# Editing a nanobody against a bacterial DUF3795 domain-containing protein

Target, a bacterial DUF3795 domain-containing protein: MRNMIAYCGLDCEKCDAYLATINDDQALREKTAKLWAELNNAPILPEHINCEGCRVDGIKTVHCDSLCGIRQCALKKDVETCGDCPDMESCQTVGEIISNNPDALKNLRG

Starting nanobody, numbered sequentially along the chain: QVQLVESGGGMVQPGGSLRLSCAASGFTFSNYYMSWVRRAPGKGPEWVSVINKGGDTTSYADSVEGRFTISRDNAKNTLYLQMNSLKPEDTALYYCARLLFYYYYHSYDYWGQGTQVTVSS

A model of the two together, with the target as the first chain:
Amino acid sequence: MRNMIAYCGLDCEKCDAYLATINDDQALREKTAKLWAELNNAPILPEHINCEGCRVDGIKTVHCDSLCGIRQCALKKDVETCGDCPDMESCQTVGEIISNNPDALKNLRG
Amino acid sequence: QVQLVESGGGMVQPGGSLRLSCAASGFTFSNYYMSWVRRAPGKGPEWVSVINKGGDTTSYADSVEGRFTISRDNAKNTLYLQMNSLKPEDTALYYCARLLFYYYYHSYDYWGQGTQVTVSS
Repeated sequence: MRNMIAYCGLDCEKCDAYLATINDDQALREKTAKLWAELNNAPILPEHINCEGCRVDGIKTVHCDSLCGIRQCALKKDVETCGDCPDMESCQTVGEIISNNPDALKNLRG
Repeated sequence: QVQLVESGGGMVQPGGSLRLSCAASGFTFSNYYMSWVRRAPGKGPEWVSVINKGGDTTSYADSVEGRFTISRDNAKNTLYLQMNSLKPEDTALYYCARLLFYYYYHSYDYWGQGTQVTVSS
């Protein structure tokens, strides 16, 4: 669904944290927490794996809810995604996502 | 067209070793994190190992840490998994997958067809 594209262009419907949440899949929460703890070098536990999507009302990870600069910027500017921001092409913040995730740009343009 | 082709699976006795390879094409391999994911009979997919773009940061599931080593050769567009001290519970179809990761988000957007690893006496 279109509203499951994050402000930054990533597809929330494909994220294992989202899938674990909507399916109430505890085994997937445990595996996701281990992966994120390793990759973020942070104490992430299965009870932290709750996310219903970046751009919808609902539960979000602490990062998406409070710490993600891209989401905070988009909310402040009142844009639907960074694709609707006039500064997207020169933005260093979302540019980091786009350079590492080329499909994110496609999602933002579509 | 993105393609990921796994090879190197087979039958091996407990305690044995195997080396899996994954040939990547149709995309700039060095721009992506890569992962090995396995599916045991009757179970859902389980990530096994992840490697960053440059190959200098690796992560492992608890069940394989110390026994498996992920590596990549960006000049050859190839991902590897060295599996040592294999156990019957490592029996699974092993997939090479392209990982999209950003802090508290990850997904696998392309998968290979898998290579079978069977560990039995």

All structures and binding effects here were predicted rather than measured, and may be mistaken.

## Candidate 1: Y102F+Y105E

In the binder's CDR3, Tyr102 lay against target Leu10 and Ile97, while Tyr105 covered target Leu10, Asp11 and Cys15 and hydrogen-bonded to the Asp11 backbone. The predicted effect of replacing both was strongly negative. The candidate could not be placed reliably on the target. Glutamate plausibly suffered from lacking a ring and bringing negative charge toward Asp11, though Y102F may have contributed.

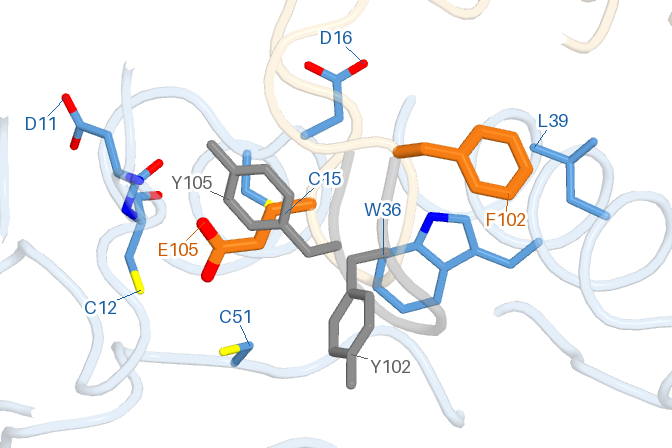
Y105E and Y102F overlaid on the earlier pose, with old side chains gray, new ones orange and target residues, including Asp11, Cys15 and Asp16, blue. Here and below, any dashes link polar atoms that lie close in one sampled model; the text follows the consensus of the predictions, so the two can differ.

## Candidate 2: K53Q+Y102F

Binder Lys53, in CDR2, only grazed target Asn100. Its replacement came with removal of the Tyr102 hydroxyl beside target Leu10 and Ile97. Against the starting design, the predicted effect was negative, and the binding mode was uncertain. Either the hydroxyl or the lysine's charge may have been useful.

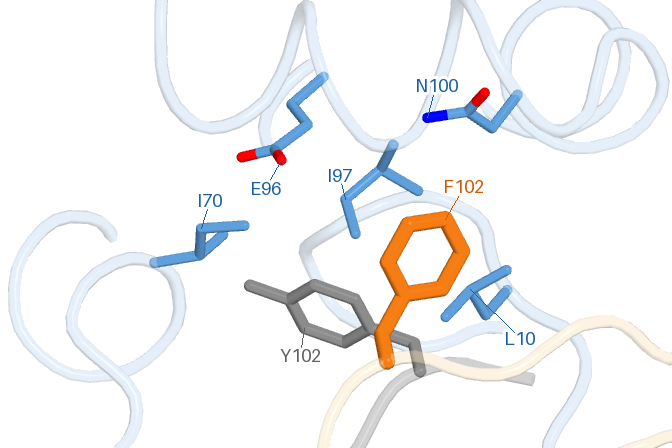
Y102F with target Leu10, Ile70 and Ile97.

## Candidate 3: Y102L+Y105F

The two binder tyrosines sharing target Leu10 changed again: Tyr102 became aliphatic, and Tyr105, bonded to the target's Asp11 backbone, lost its hydroxyl. This had a strongly negative predicted effect. No dependable complex emerged, suggesting that hydrophobicity alone could not replace the shape and polar tips of this pair.

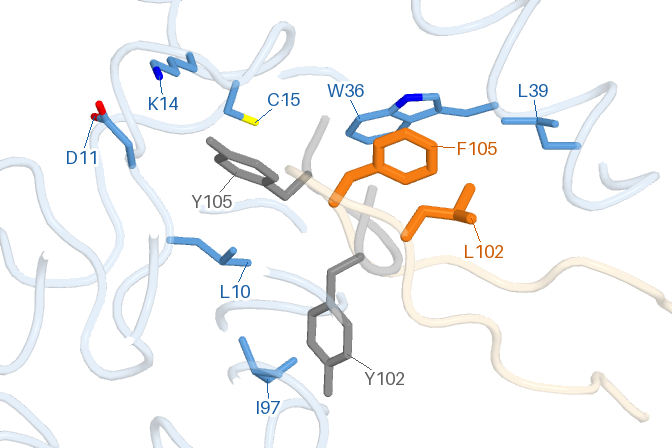
Y105F and Y102L with target Leu10, Asp11, Cys15 and Ile97.

## Candidate 4: V50Y+Y103R

Binder Val50, in CDR2, rested on Leu35 and Leu39 of a target helix. In CDR3, Tyr103 met target His63 and hydrogen-bonded through its backbone to target Asn40. The predicted effect was large and negative, with the new contacts unresolved. Tyrosine may have crowded the helix, or flexible arginine may have been a poor substitute for a ring against His63.

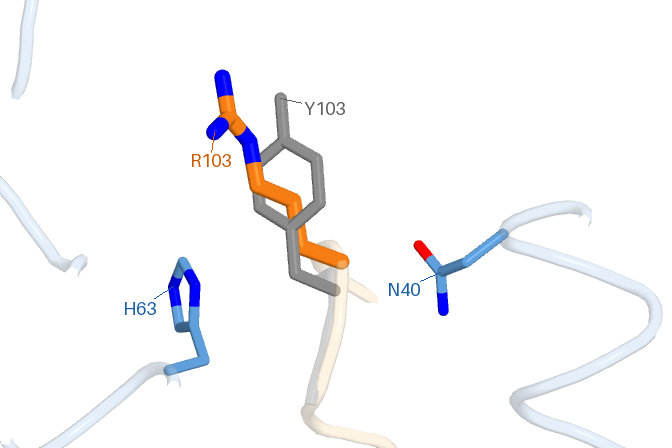
Y103R with target Asn40 and His63.

## Candidate 5: S59N+Y104Q

The binder's CDR2 Ser59 touched target Glu38, and its CDR3 Tyr104 sat among target Trp36, Ile44, Thr61 and His63. Two amides in their place gave a strongly negative predicted effect. Their positions were uncertain, but glutamine probably could not supply the broad surface that tyrosine had offered this partly aromatic site.

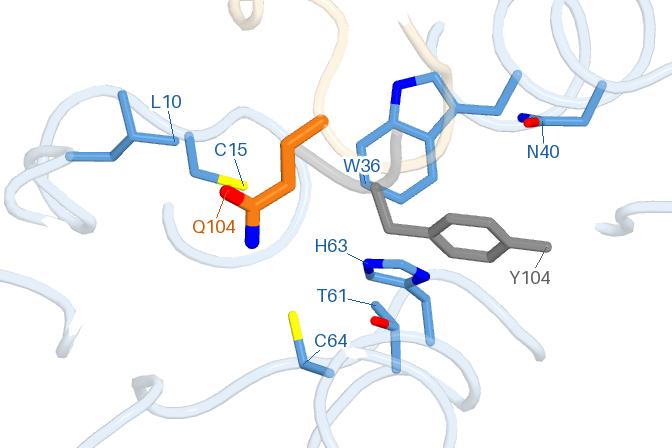
Y104Q with target Trp36, Asn40, Thr61 and His63.

## Candidate 6: F101H+Y104T

Binder Phe101, in CDR3, leaned on target Leu39, and was edited together with Tyr104, the partner of target Trp36 and its neighbours. Again the predicted effect was strongly negative, without a trustworthy binding mode. A more polar ring beside leucine and a much shorter side chain at 104 could each have reduced hydrophobic contact.

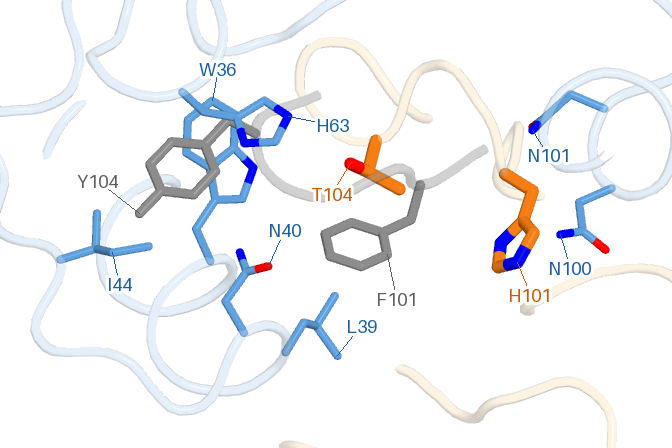
Y104T and F101H overlaid on the earlier pose, with target Trp36, Leu39, Ile44 and His63.

## Candidate 7: K53M+L100V

Binder Lys53 and CDR3 Leu100 made only glancing contact with target Asn100 and Asn101, respectively. The predicted effect proved strongly negative, so the starting design remained the running best. The candidate had no settled placement, and such light original contacts did not explain the loss.

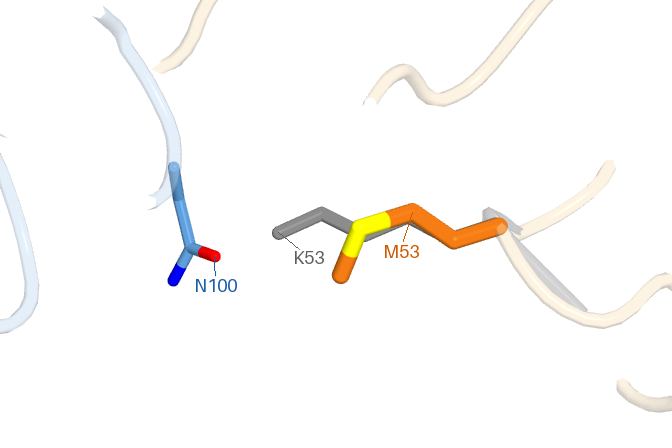
K53M overlaid on the earlier pose, with target Asn100.

## Candidate 8: Y32M+S59I

Binder Tyr32, in CDR1, brushed target Pro102, while Ser59 lay against target Glu38. The predicted effect was strongly positive, and both edits entered the running best.

Ile59 reached target Leu35 and Leu39 as well as Glu38, whereas Met32 merely skimmed target Asn100. Elsewhere, binder Tyr33 gained contact with target Leu39, binder Tyr104 with target Asn40, and the binder's Tyr60 backbone hydrogen-bonded to target Lys34, which lost its contact with binder Trp47. Extending hydrophobic cover over the helix's leucines seemed the likeliest explanation, although neither edit was tested alone.

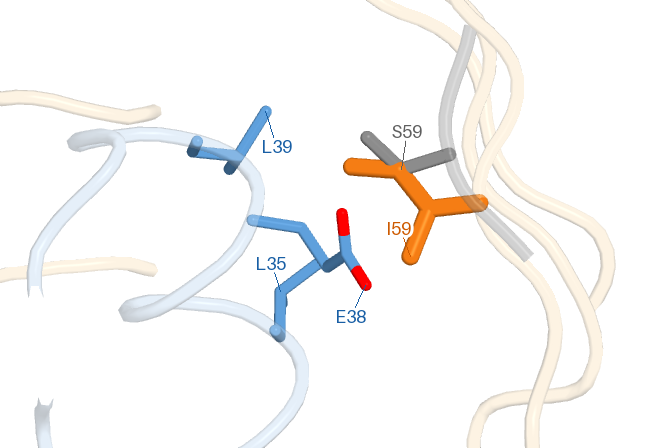
S59I with target Leu35, Glu38 and Leu39.

## Candidate 9: Y102M+S107L

In the new running best, binder Tyr102 contacted target Ile70 and Ile97, and CDR3 Ser107 adjoined target Lys14. Editing them produced a strongly negative predicted effect and an unreliable complex. Methionine may have fitted the isoleucines less well than a rigid ring, or leucine may have been too bulky beside Lys14.

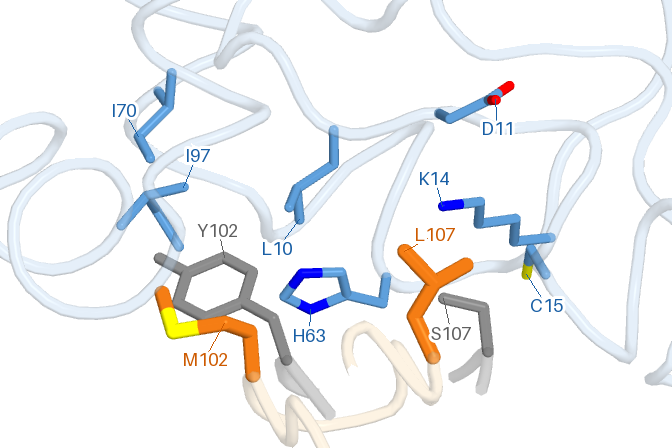
Y102M and S107L with target Lys14, Ile70 and Ile97.

## Candidate 10: M32L+Y108W

Binder Met32 was just within reach of target Asn100, as was CDR3 Tyr108 of target Asp16. Here the predicted effect was positive, and this candidate, still carrying Ile59, became the running best.

Trp108 hydrogen-bonded to Asp16 and lay against target Leu35, while Leu32 stayed marginal. An indole offers both an NH for a carboxylate and a broad face for a leucine, which probably suited this junction. A contribution from Leu32 could not be excluded.

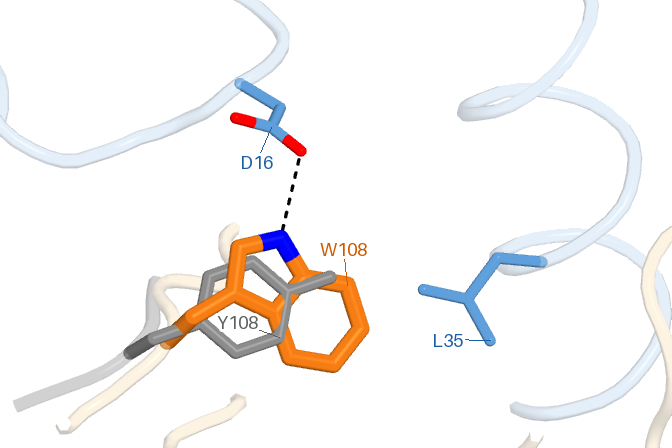
Y108W with target Asp16 and Leu35.

## Candidate 11: Y104I+H106Y

Binder Tyr104 now touched target Trp36, Asn40, Ile44, Thr61, Val62 and His63. Binder His106, also in CDR3, nestled among target Asp16, Thr32, Leu35 and Trp36, hydrogen-bonding to Asp16 and Trp36 and pairing backbones with Asp16. The predicted effect was strongly negative. No credible pose was available, but tyrosine probably could not reproduce the compact imidazole's hydrogen-bond geometry, nor isoleucine the reach of Tyr104.

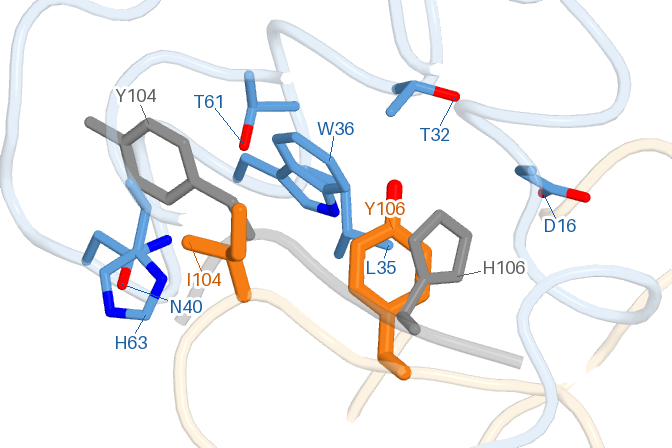
H106Y and Y104I overlaid on the earlier pose, with target Asp16, Thr32, Trp36 and His63.

## Candidate 12: I59S+Y105F

Binder Ile59, spanning target Leu35, Glu38 and Leu39, reverted to serine, and Tyr105 lost the hydroxyl directed at the target's Asp11 backbone. Together they had a strongly negative predicted effect.

Ser59 hydrogen-bonded to Glu38 but gave up the leucines. Phe105 retained the ring contacts with target Leu10, Asp11 and Cys15, without the hydrogen bond. Binder Leu32 gained contact with target Pro102, and binder Asp109 came near the like-charged target Asp103. The lost packing and backbone bond probably outweighed the new contacts.

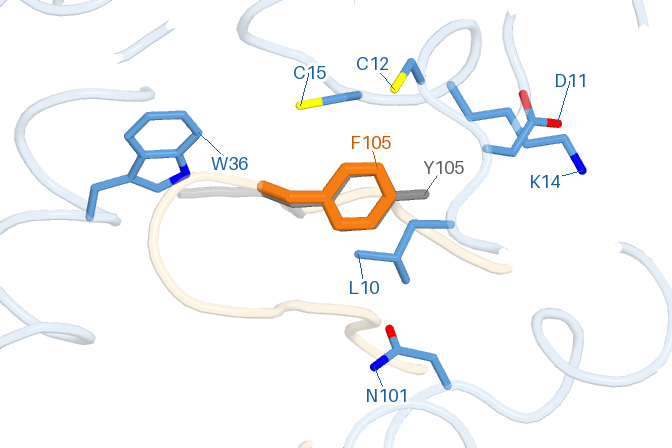
Y105F with target Leu10, Asp11 and Cys15.

## Candidate 13: H106Y+S107Y

Tyrosines replaced binder His106, the hydrogen-bond partner of target Asp16 and Trp36, and binder Ser107, beside target Lys14. The predicted effect was negative by a wide margin, and the interface could not be defined. As in candidate 11, disruption of the histidine's network was plausible, although extra bulk at 107 could also have hurt, as it might have in candidate 9.

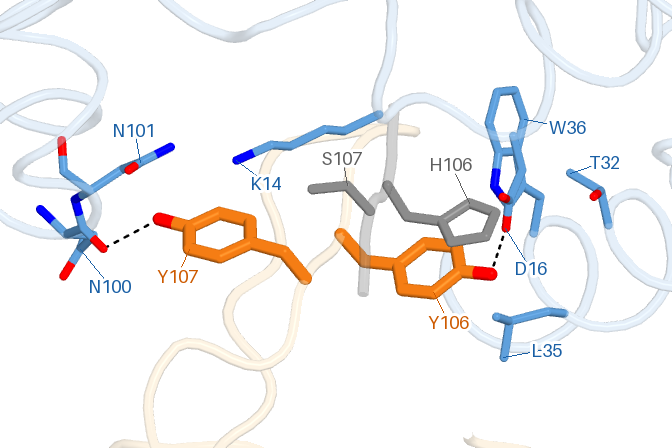
H106Y and S107Y with target Lys14, Asp16 and Trp36.

## Candidate 14: L100H+W108L

Binder Leu100 by now rested on target Asn101, and Trp108 bridged target Asp16 and Leu35. For this pair, the predicted effect was strongly negative.

His100 kept the Asn101 contact and added a hydrogen bond to the target's Asn100 backbone. Leu108, however, scarcely reached Asp16 and left Leu35, while binder Tyr102 lost contact with target Leu10. The new bond apparently could not compensate, consistent with the indole having helped in candidate 10.

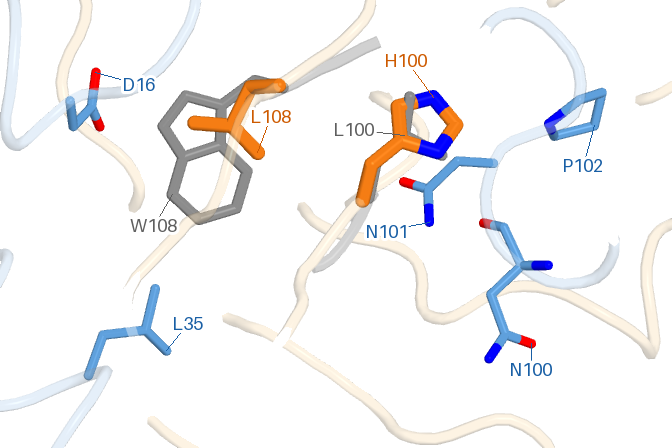
L100H and W108L with target Asp16, Leu35, Asn100 and Asn101.

## Candidate 15: F101Y+Y104T

Binder Phe101 touched target Leu39 and bonded through its backbone to target Asn101, while Tyr104 filled the site around target Trp36 and His63. The predicted effect came out negative.

Tyr101 preserved the phenylalanine's contacts. Thr104 still met target Trp36, Thr61 and His63, and hydrogen-bonded to Thr61, but no longer reached Asn40, Ile44 or Val62. Filling this site therefore seemed more valuable than adding a polar bond, in keeping with the earlier edits at 104.

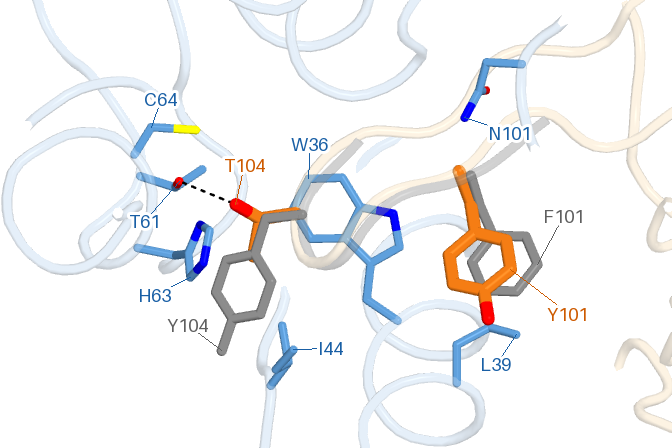
Y104T and F101Y with target Trp36, Leu39, Thr61 and Asn101.

## Candidate 16: I59S+Y104F

Binder Ile59, on target Leu35, Glu38 and Leu39, again became serine, this time with removal of the Tyr104 hydroxyl in the site around target Trp36. A negative predicted effect left the running best unchanged.

Ser59 touched and hydrogen-bonded to Glu38 but lost the leucines, and Phe104 kept the tyrosine's contacts except target Asn40 and Val62. Binder Leu32 settled against target Asn100, and binder Asp109 again approached target Asp103. Candidate 12 shared the reversion and fared worse, suggesting that the hydroxyl mattered more at 105 than at 104.

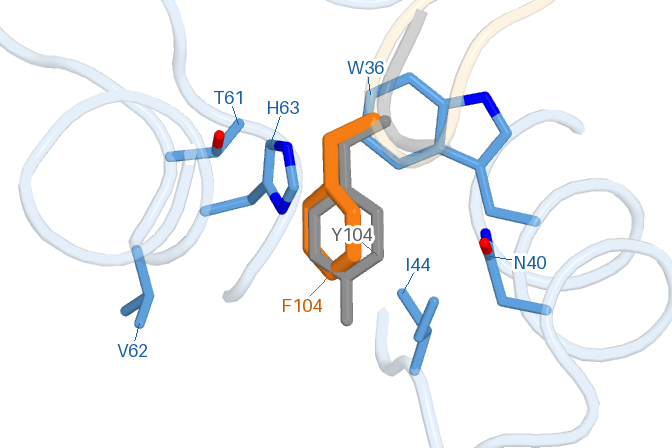
Y104F with target Trp36, Asn40, Ile44, Thr61, Val62 and His63.

## The resulting design: Y32L+S59I+Y108W

Candidate 10 was the overall best, with a strongly positive predicted effect relative to the start and a confidently modelled interface.

Its sequence: QVQLVESGGGMVQPGGSLRLSCAASGFTFSNLYMSWVRRAPGKGPEWVSVINKGGDTTIYADSVEGRFTISRDNAKNTLYLQMNSLKPEDTALYYCARLLFYYYYHSWDYWGQGTQVTVSS

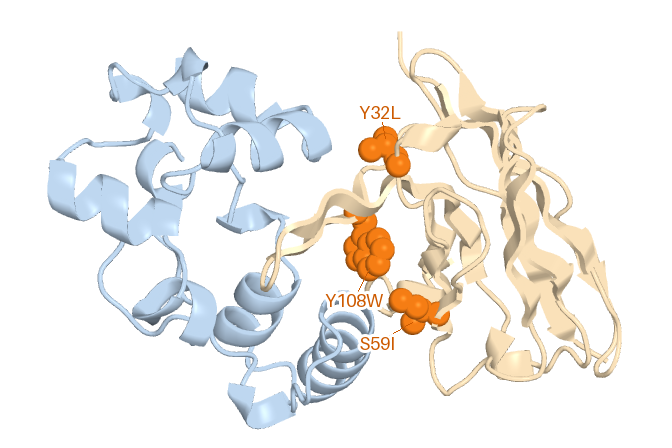
The whole final complex, with the target pale blue, the binder pale orange and the side chains changed by Y32L+S59I+Y108W as orange spheres.

## What the predictions favored

The predictions favored hydrophobic cover over target Leu35 and Leu39, supplied by binder Ile59 together with Tyr33, Trp47, Phe101 and Trp108. Acidic framework residues complemented the same helix, with binder Glu46 forming a salt bridge to target Lys31, and binder Asp62 and Glu65 to target Lys34.

In the binder's CDR3, they favored rings, often with well-placed polar groups: Tyr102 against target Leu10, Ile70 and Ile97; Tyr103 against target His63; Tyr104 filling the site beside target Trp36; and Tyr105 bonding to the target's Asp11 backbone. Binder His106 and Trp108 each combined packing with hydrogen bonding to target Asp16, with a small serine between them.

The binder changes to avoid appeared to be smaller or non-aromatic side chains at 102 through 105, loss of the Tyr105 hydroxyl or Trp108 indole, small polar residues at 59, and extra bulk at 50, 106 or 107. New hydrogen bonds did not rescue candidates that surrendered packing. Because every candidate carried paired edits, these preferences for individual positions remained inferences.